# Minibinder design against a Myxococcia SpoU-type methyltransferase domain protein

A proline-rich surface poses an awkward chemical problem: proline has no backbone NH to donate, and its ring offers a partner little except nonpolar contact. This site, on a tRNA/rRNA methyltransferase SpoU type domain-containing protein from Myxococcia, consisted largely of such loops. All structures and binding outcomes below came from computation, with no experimental measurement behind them.

Target sequence: MPLRPRPDRHVFPTLPRRPIRMVLDGVSYLPNIGTMFRLCDAFRVERLYVCGYDLEPHRRRLLSAAAGTVGWVPWESRPDALGVVRESREAGYTVAAIELAEGSVAPESMRTDAPMCLVIGAERHGVSAEVLSLADQLVEIPSDGFGGSINLTTAAAIVLYAASRGYPLPPDP

Starting 64-residue binder: MRREEKLEYIRYWVRFLEEQLRKGLISPAHFAFQFAMLVAKYAELIGDEEAARRELEEVRRASR

A model of the two together, with the target as the first chain:
Amino acid sequence: MPLRPRPDRHVFPTLPRRPIRMVLDGVSYLPNIGTMFRLCDAFRVERLYVCGYDLEPHRRRLLSAAAGTVGWVPWESRPDALGVVRESREAGYTVAAIELAEGSVAPESMRTDAPMCLVIGAERHGVSAEVLSLADQLVEIPSDGFGGSINLTTAAAIVLYAASRGYPLPPDP
Amino acid sequence: MRREEKLEYIRYWVRFLEEQLRKGLISPAHFAFQFAMLVAKYAELIGDEEAARRELEEVRRASR
């Protein structure tokens, strides 16, 4: 099958985005951040928040790691994830944290009846305790394997795909 | 992208959501929050929240 035509690069930034905020809580490894930009582009999320890491000194390297998506994915650096989560709750978003925890749900079982603030933490520390205390749902990828945890960008991709199914976008006109 | 094209995309999105709601593919709660967000975006573009709500409610009625 032929590849689907892509929109004009000047039009694409103005097309609709899913009401999903993607929040990186303490993620500082640039290749992972670059991949997150590419995922936020692919699933057309509302905005990417990079919390606890100042991206401005690394903008050139970020452009390379993100394959240019920095130019049209809405994003901002924030001092911490807690502020973003609090603002999002005030704006009517429900908070979903990707975390291995009791009471978690599988990605396909997330509630999607409100705009979503989706949080993922650094691989060593996970989502901060203060943010977890404000989460309305905890999302865990079921794993039947023996190995250690999966990469955070792989986990994010699985969860974002599942979330995207609950927030449909109109077909291109 | 010109402002009128952005407004037309929002109207298109409202029609899409109304169809999804009619088919039972999204809940009324899901529709309500999406519609409110689209009204807010439309209002930002035209500078008038009441007019934005009125215009998008008319798009809804025409879609039913």

At the start, the binder's helix 1 laid Tyr9, Tyr12, Trp13 and Phe16 against the target's Leu15, Pro16 and C-terminal tail (Pro168 to Pro173). Helix 2 faced the target's Pro19, Tyr167 and Thr112 to Pro115 loop. Each mutant was made from, and compared with, the best design up to that point, called the working design.

## Y12G/F16Y/F33L/M37V

Following Y12G/F16Y/F33L/M37V, predicted binding was far worse, and no reliable pose emerged. The binder's Tyr12 had covered target tail prolines and hydrogen-bonded to the Pro171 backbone, which glycine has no side chain to do. Binder positions 33 and 37 also shrank over target Pro19, so the blame could not be divided.

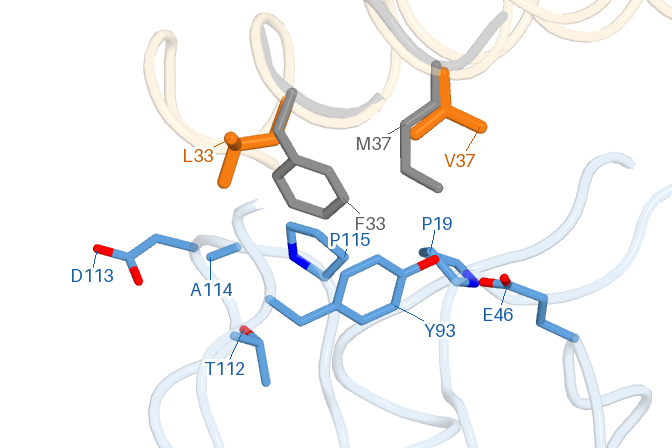
F33L and M37V laid onto the earlier pose near target Pro19 and Pro115, with old side chains gray, new ones orange and target residues blue. Throughout, dashed lines are the polar contacts of just the one model drawn; only those that persist from model to model count as bonds in the text.

## K6L/R22Q/L25K

K6L/R22Q/L25K was predicted to stabilize binding, and became the working design. In helix 1, Lys6 had touched target Thr14, whereas leucine reached Leu15 as well. That added nonpolar contact was the likeliest cause, since binder positions 22 and 25 made no lasting contact before or after.

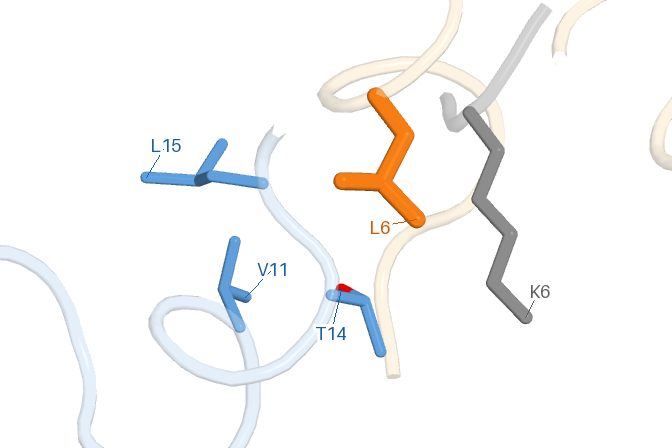
K6L beside target Val11, Thr14 and Leu15.

## L6K/F16W/L21V

Under L6K/F16W/L21V, predicted affinity went down. The restored Lys6 only grazed target Thr14, and the binder's His30 lost its hydrogen bond to the Thr112 backbone. Trp16 covered the same tail residues as phenylalanine, and position 21 stayed off the interface, making the reversal at position 6 a plausible cause.

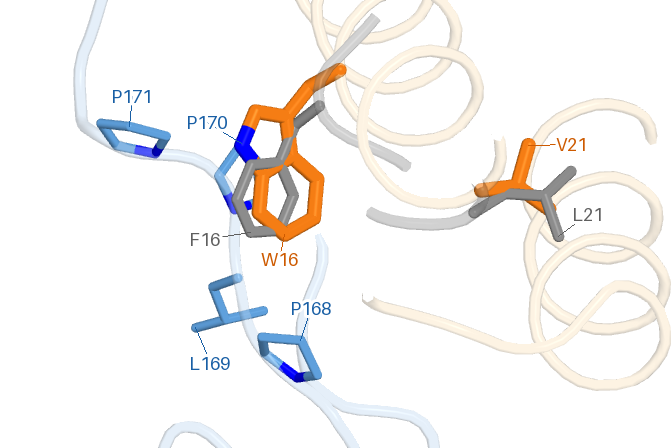
F16W and L21V, with target Pro168 to Pro171.

## Y12V/Q20M/A29L/Q34A

Y12V/Q20M/A29L/Q34A was a probable severe impairment, with no dependable pose. The binder's Gln20 and Ala29 had been marginal contacts, while Gln34 had rested on target Pro19. Valine could supply neither the ring nor the hydroxyl of Tyr12, although that change was not isolated.

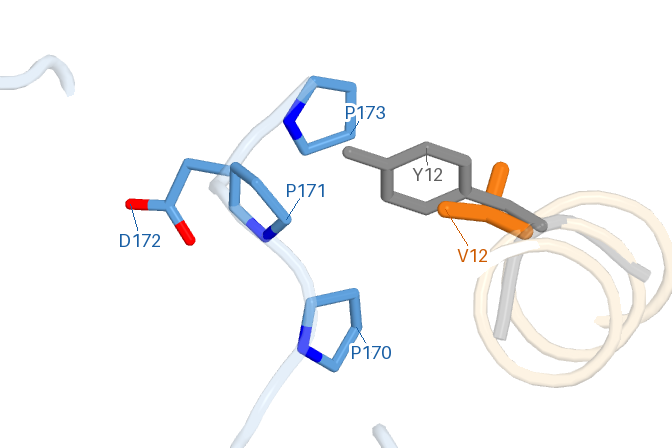
Y12V laid onto the earlier pose beside target Pro170 to Pro173.

## Y12E/Q20R/A29L/M37Q

If tested, Y12E/Q20R/A29L/M37Q would be expected to fall far behind the working design. It too lacked a credible pose. Glutamate replaced the ring of binder Tyr12 with a charge, probably a poor match for the target's prolines, while the Met37 contact with target Pro19 was altered at the same time.

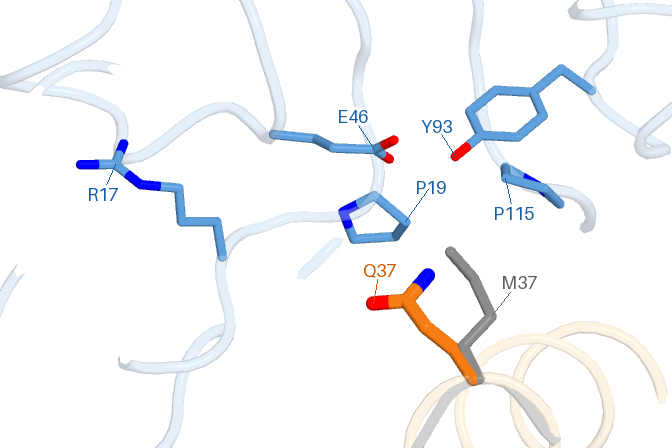
M37Q laid onto the earlier pose near target Arg17 and Pro19.

## F16W/S27A/Q34I/M37Q

Here F16W/S27A/Q34I/M37Q raised predicted binding and was carried forward. The pose shifted, and binder positions 34 and 37 left target Pro19: Ile34 met Pro16 and Leu169, while Gln37 met Pro16 and hydrogen-bonded to the Arg17 backbone. In the binder's loop, Ala27 settled against target Asp113, which serine had only brushed. Trp16 kept the tail contacts. No single change could claim the gain.

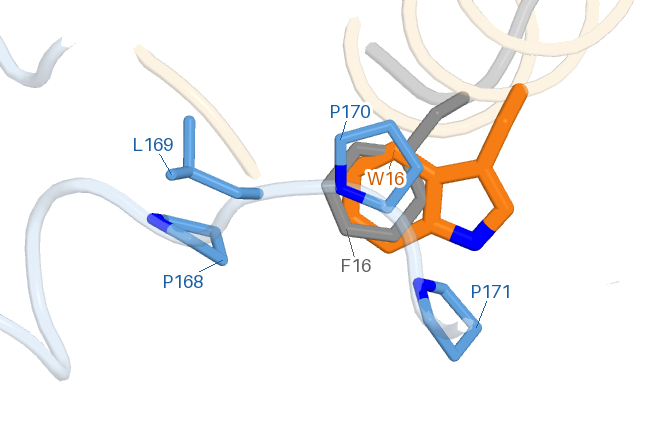
F16W against target Pro168, Leu169, Pro170 and Pro171.

## I26L/F33I/I34L/Q37M

After I26L/F33I/I34L/Q37M, the target was predicted to be bound less well. Methionine could not keep the hydrogen bond from binder Gln37 to target Arg17. In a shifted pose, Ile33 moved from the target's Pro19 region to the Asp113 loop, and Leu34 left Pro16. Leu26 still touched target Pro168, suggesting that the cost lay in helix 2.

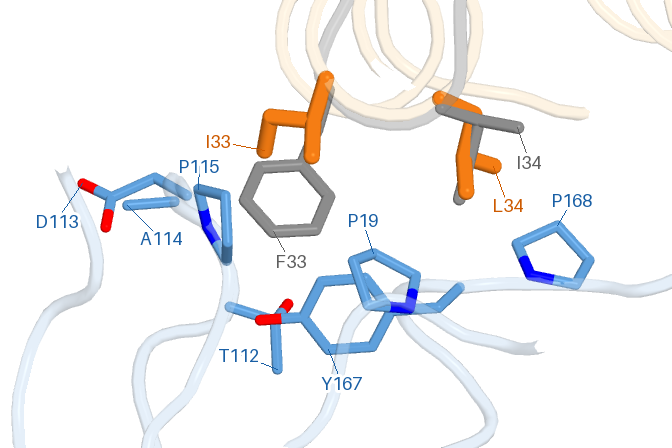
F33I and I34L near target Pro19, Pro115 and Tyr167, with the old binder laid onto the new pose.

## L38K

L38K was computed to be strongly destabilizing for binding, leaving no trustworthy pose. Leu38, in helix 2, had lain against target Pro16. This lone change suggested that a charged side chain was poorly tolerated at that nonpolar contact.

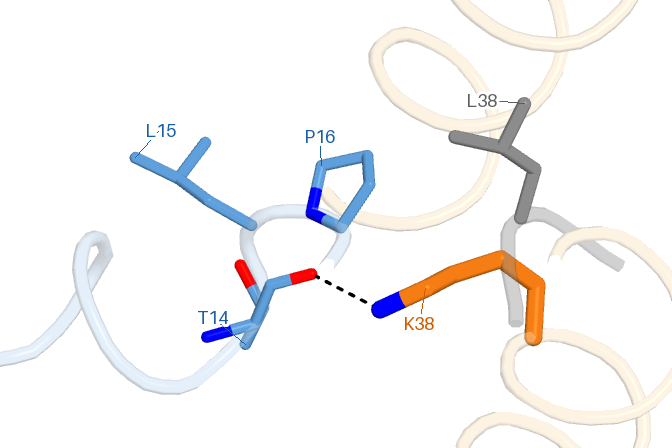
L38K beside target Thr14, Leu15 and Pro16.

## H30P

With H30P, predicted affinity went up, and the mutant became the working design. His30 had touched target Tyr167 and Pro168, hydrogen-bonding to the latter's backbone. Proline gave up that bond but fitted against target Asp113, Ala114 and Tyr167. Its compact ring apparently suited this spot, and proline is often tolerated near the start of a helix, where this one sat.

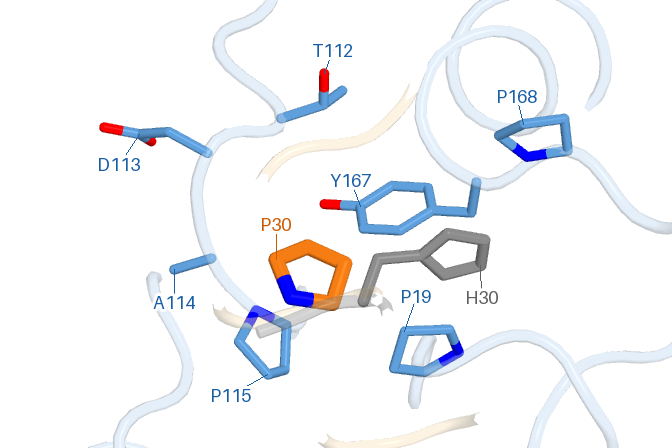
H30P among target Asp113, Ala114, Tyr167 and Pro168.

## W13L/I26S/P30Y

W13L/I26S/P30Y was a probable major setback for binding, and no pose could be assigned with confidence. The binder's Trp13 had bridged target Pro16 and the tail, and Ile26 had covered Pro168. Both contacts lost nonpolar bulk while a large ring replaced Pro30, so any of the three could have contributed.

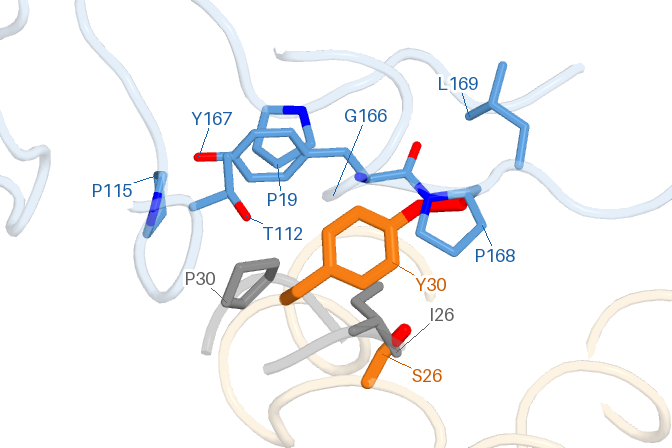
P30Y and I26S near target Pro115, Tyr167 and Pro168.

## Q37Y

In a test, Q37Y would be expected to trail the working design badly. Tyrosine still hydrogen-bonded to the target's Arg17 backbone, but traded Pro16 for Arg17 and Pro19. The pose shifted, and binder Ala27 and Pro30 both lost target Asp113. The larger ring seemed to keep the bond at the expense of the fit elsewhere.

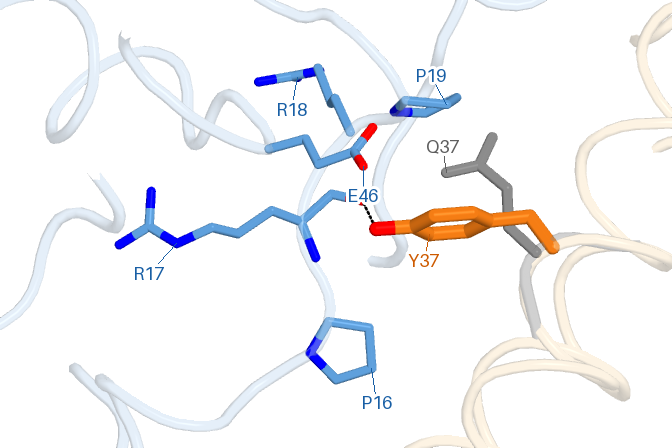
Q37Y near target Pro16, Arg17 and Pro19, with the old binder laid onto the new pose.

## F33Y

Here F33Y kept predicted binding about steady, and was not adopted. Like phenylalanine, binder Tyr33 touched target Pro19 and Glu46, and it added hydrogen bonds to Glu46 and Tyr93. These may only have repaid the cost of taking the hydroxyl out of water.

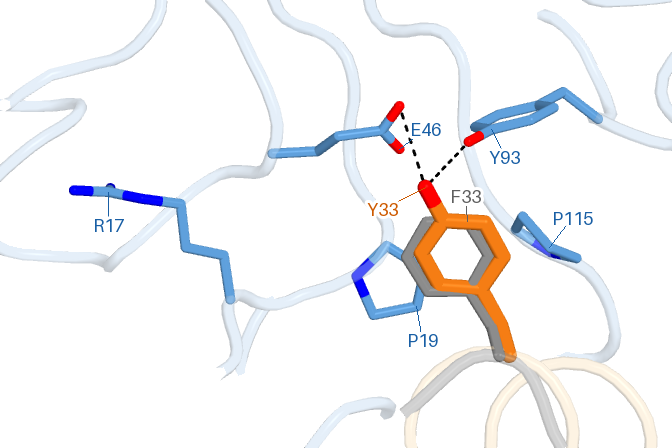
F33Y beside target Pro19, Glu46 and Tyr93.

## P30V/L38Q/K41Y

Following P30V/L38Q/K41Y, modelled binding was much weaker. In helix 2, Val30 exchanged target Asp113 for Pro19, and Gln38 merely skimmed the Pro16 that leucine had covered. Tyr41 touched target Thr14 as lysine had. The result fitted a need for nonpolar contact at position 38, without isolating it.

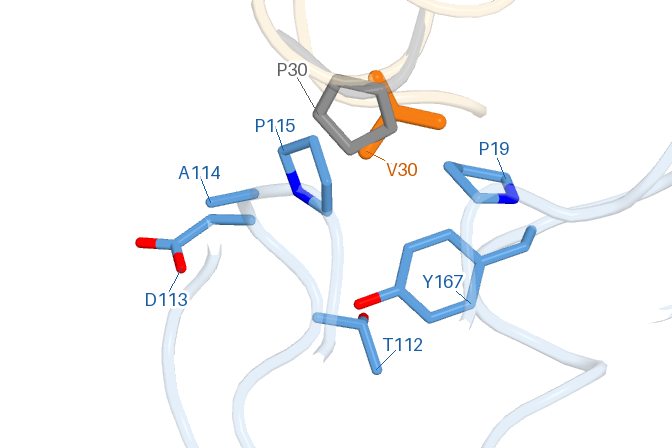
P30V near target Pro19, Asp113, Ala114 and Tyr167.

## L6A/I26R

L6A/I26R was predicted to destabilize binding greatly. Binder Arg26 kept isoleucine's contact with target Pro168 and added a hydrogen bond to its backbone, while Ala6 met target Phe12 in place of Val11. The pose shifted, and binder Tyr9, Tyr12 and Trp13 each lost a contact, which probably outweighed the new bond.

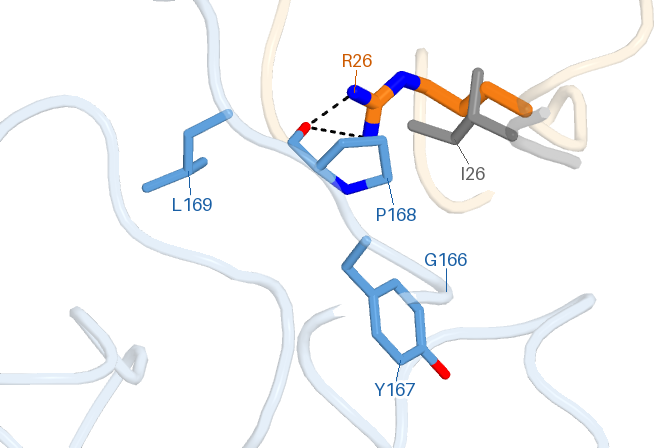
I26R beside target Gly166 to Leu169.

## I26D/F33Q/L38H

Under I26D/F33Q/L38H, predicted affinity fell sharply and no convincing pose remained. The three binder residues had covered target Pro168, Pro19 and Pro16, respectively. Each nonpolar side chain became polar or charged, presumably a poor partner for a proline ring.

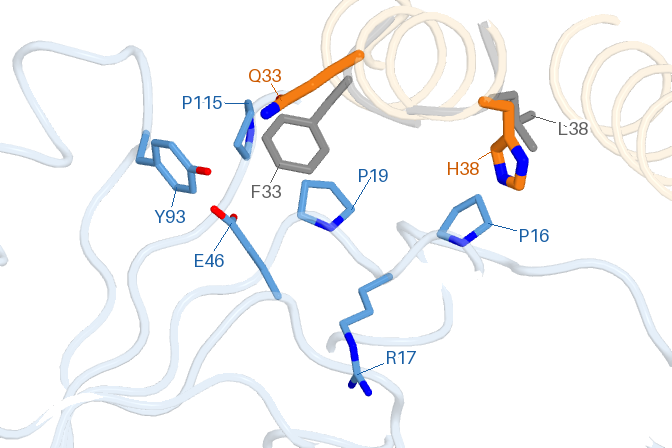
F33Q and L38H laid onto the earlier pose near target Pro16, Pro19 and Glu46.

## Y12F/Q37Y

Y12F/Q37Y was a probable large impairment. Binder Phe12 stayed on target Pro170 but lost tyrosine's hydrogen bond to Pro171. Tyr37 again held the target's Arg17 backbone in a shifted pose, and binder Gln20 and Ile26 left Pro168. Since Q37Y alone had fared very poorly, the value of the Tyr12 hydroxyl remained unclear.

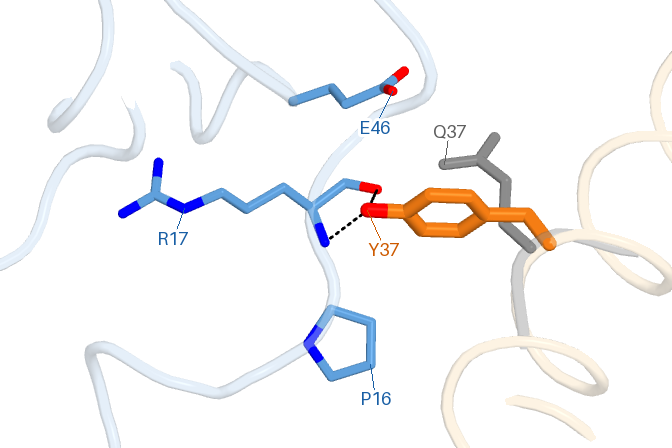
Q37Y near target Pro16, Arg17 and Glu46, with the old binder laid onto the new pose.

## W16F/A27S/P30Q/I34Q

If assayed, W16F/A27S/P30Q/I34Q would be expected to finish well behind the working design. Binder Phe16 kept the tail contacts, but the pose shifted, Ser27 lost target Asp113, and Gln34 scarcely reached Pro19. Gln30 swapped proline's packing for hydrogen bonds to target Thr112 and Gly166, which apparently did not compensate.

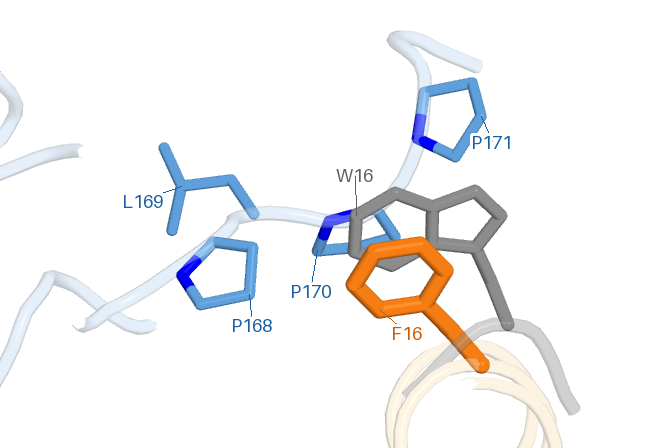
W16F against target Pro168 to Pro171.

## L6Q/Y12R/K25Y/P30K

Here L6Q/Y12R/K25Y/P30K lowered predicted binding drastically, with no reliable pose. Binder Leu6 had touched target Val11, Tyr12 the tail, and Pro30 the Asp113 loop, whereas Lys25 had been peripheral. Putting flexible polar or charged side chains at three packing positions probably disrupted the fit.

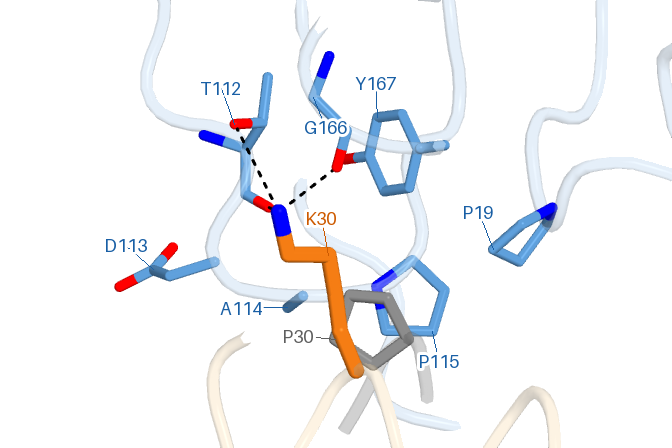
P30K near target Asp113, Ala114 and Tyr167.

## Y9N/I26L

Following Y9N/I26L, the target was predicted to be bound better, and both changes were kept. Binder Asn9 retained target Pro173 but released Leu15, while binder Trp13 gave up Leu169 and gained Thr14, Leu15 and Pro173. The smaller residue may have made room for the tryptophan. Leu26 stayed on target Pro168, and the two changes were not separated.

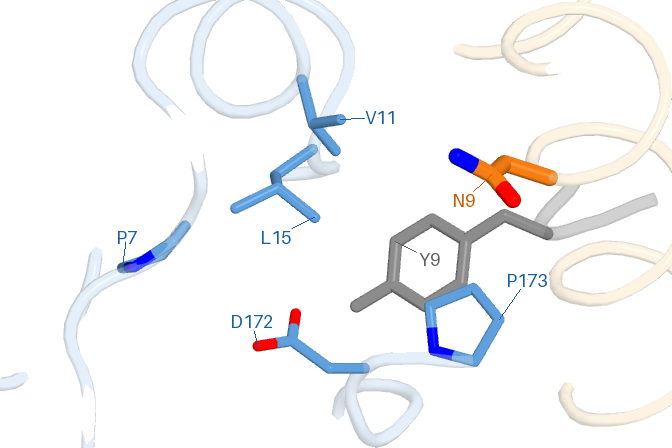
Y9N near target Val11, Leu15 and Pro173.

## The resulting design

That mutant was the best overall, with a confidently modelled interface and far better predicted binding than the start. It carried K6L/Y9N/F16W/R22Q/L25K/I26L/S27A/H30P/Q34I/M37Q.

Final sequence: MRREELLENIRYWVRWLEEQLQKGKLAPAPFAFIFAQLVAKYAELIGDEEAARRELEEVRRASR

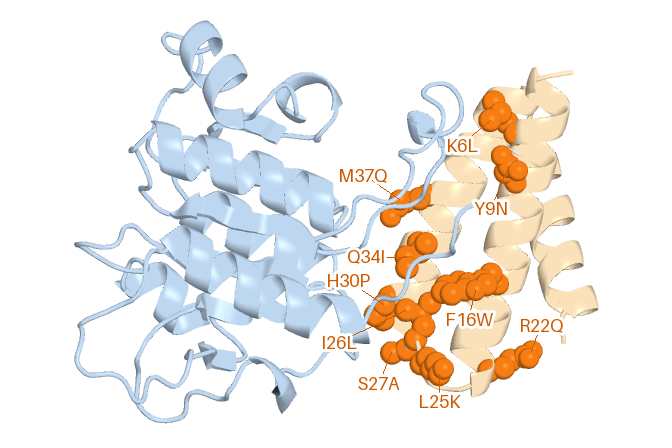
The final complex, with the target pale blue, the binder pale orange and side chains that differ from the start as orange spheres.

## What this target wants from a binder

The predictions favored covering the target's prolines with nonpolar side chains. In binder helix 1, that meant aromatic rings at 12, 13 and 16 along the tail, with Trp13 also reaching target Val11 to Pro16, supported by Leu6 and a smaller residue at 9. In the binder's loop, leucine or isoleucine at 26 suited target Pro168, and Ala27 suited Asp113.

In helix 2, they favored proline at 30, phenylalanine or tyrosine at 33, and Ile34 and Leu38 over target Pro16 and Pro19. Glutamine at 37 supplied a hydrogen bond to the target's Arg17 backbone.

The clearest changes to avoid, each seen alone, were lysine at 38 and tyrosine at 37. Removing the ring at 12 or making 26 polar always accompanied large predicted losses, though only alongside other changes. Extra hydrogen bonds were no guarantee of a predicted gain, especially when packing was lost elsewhere.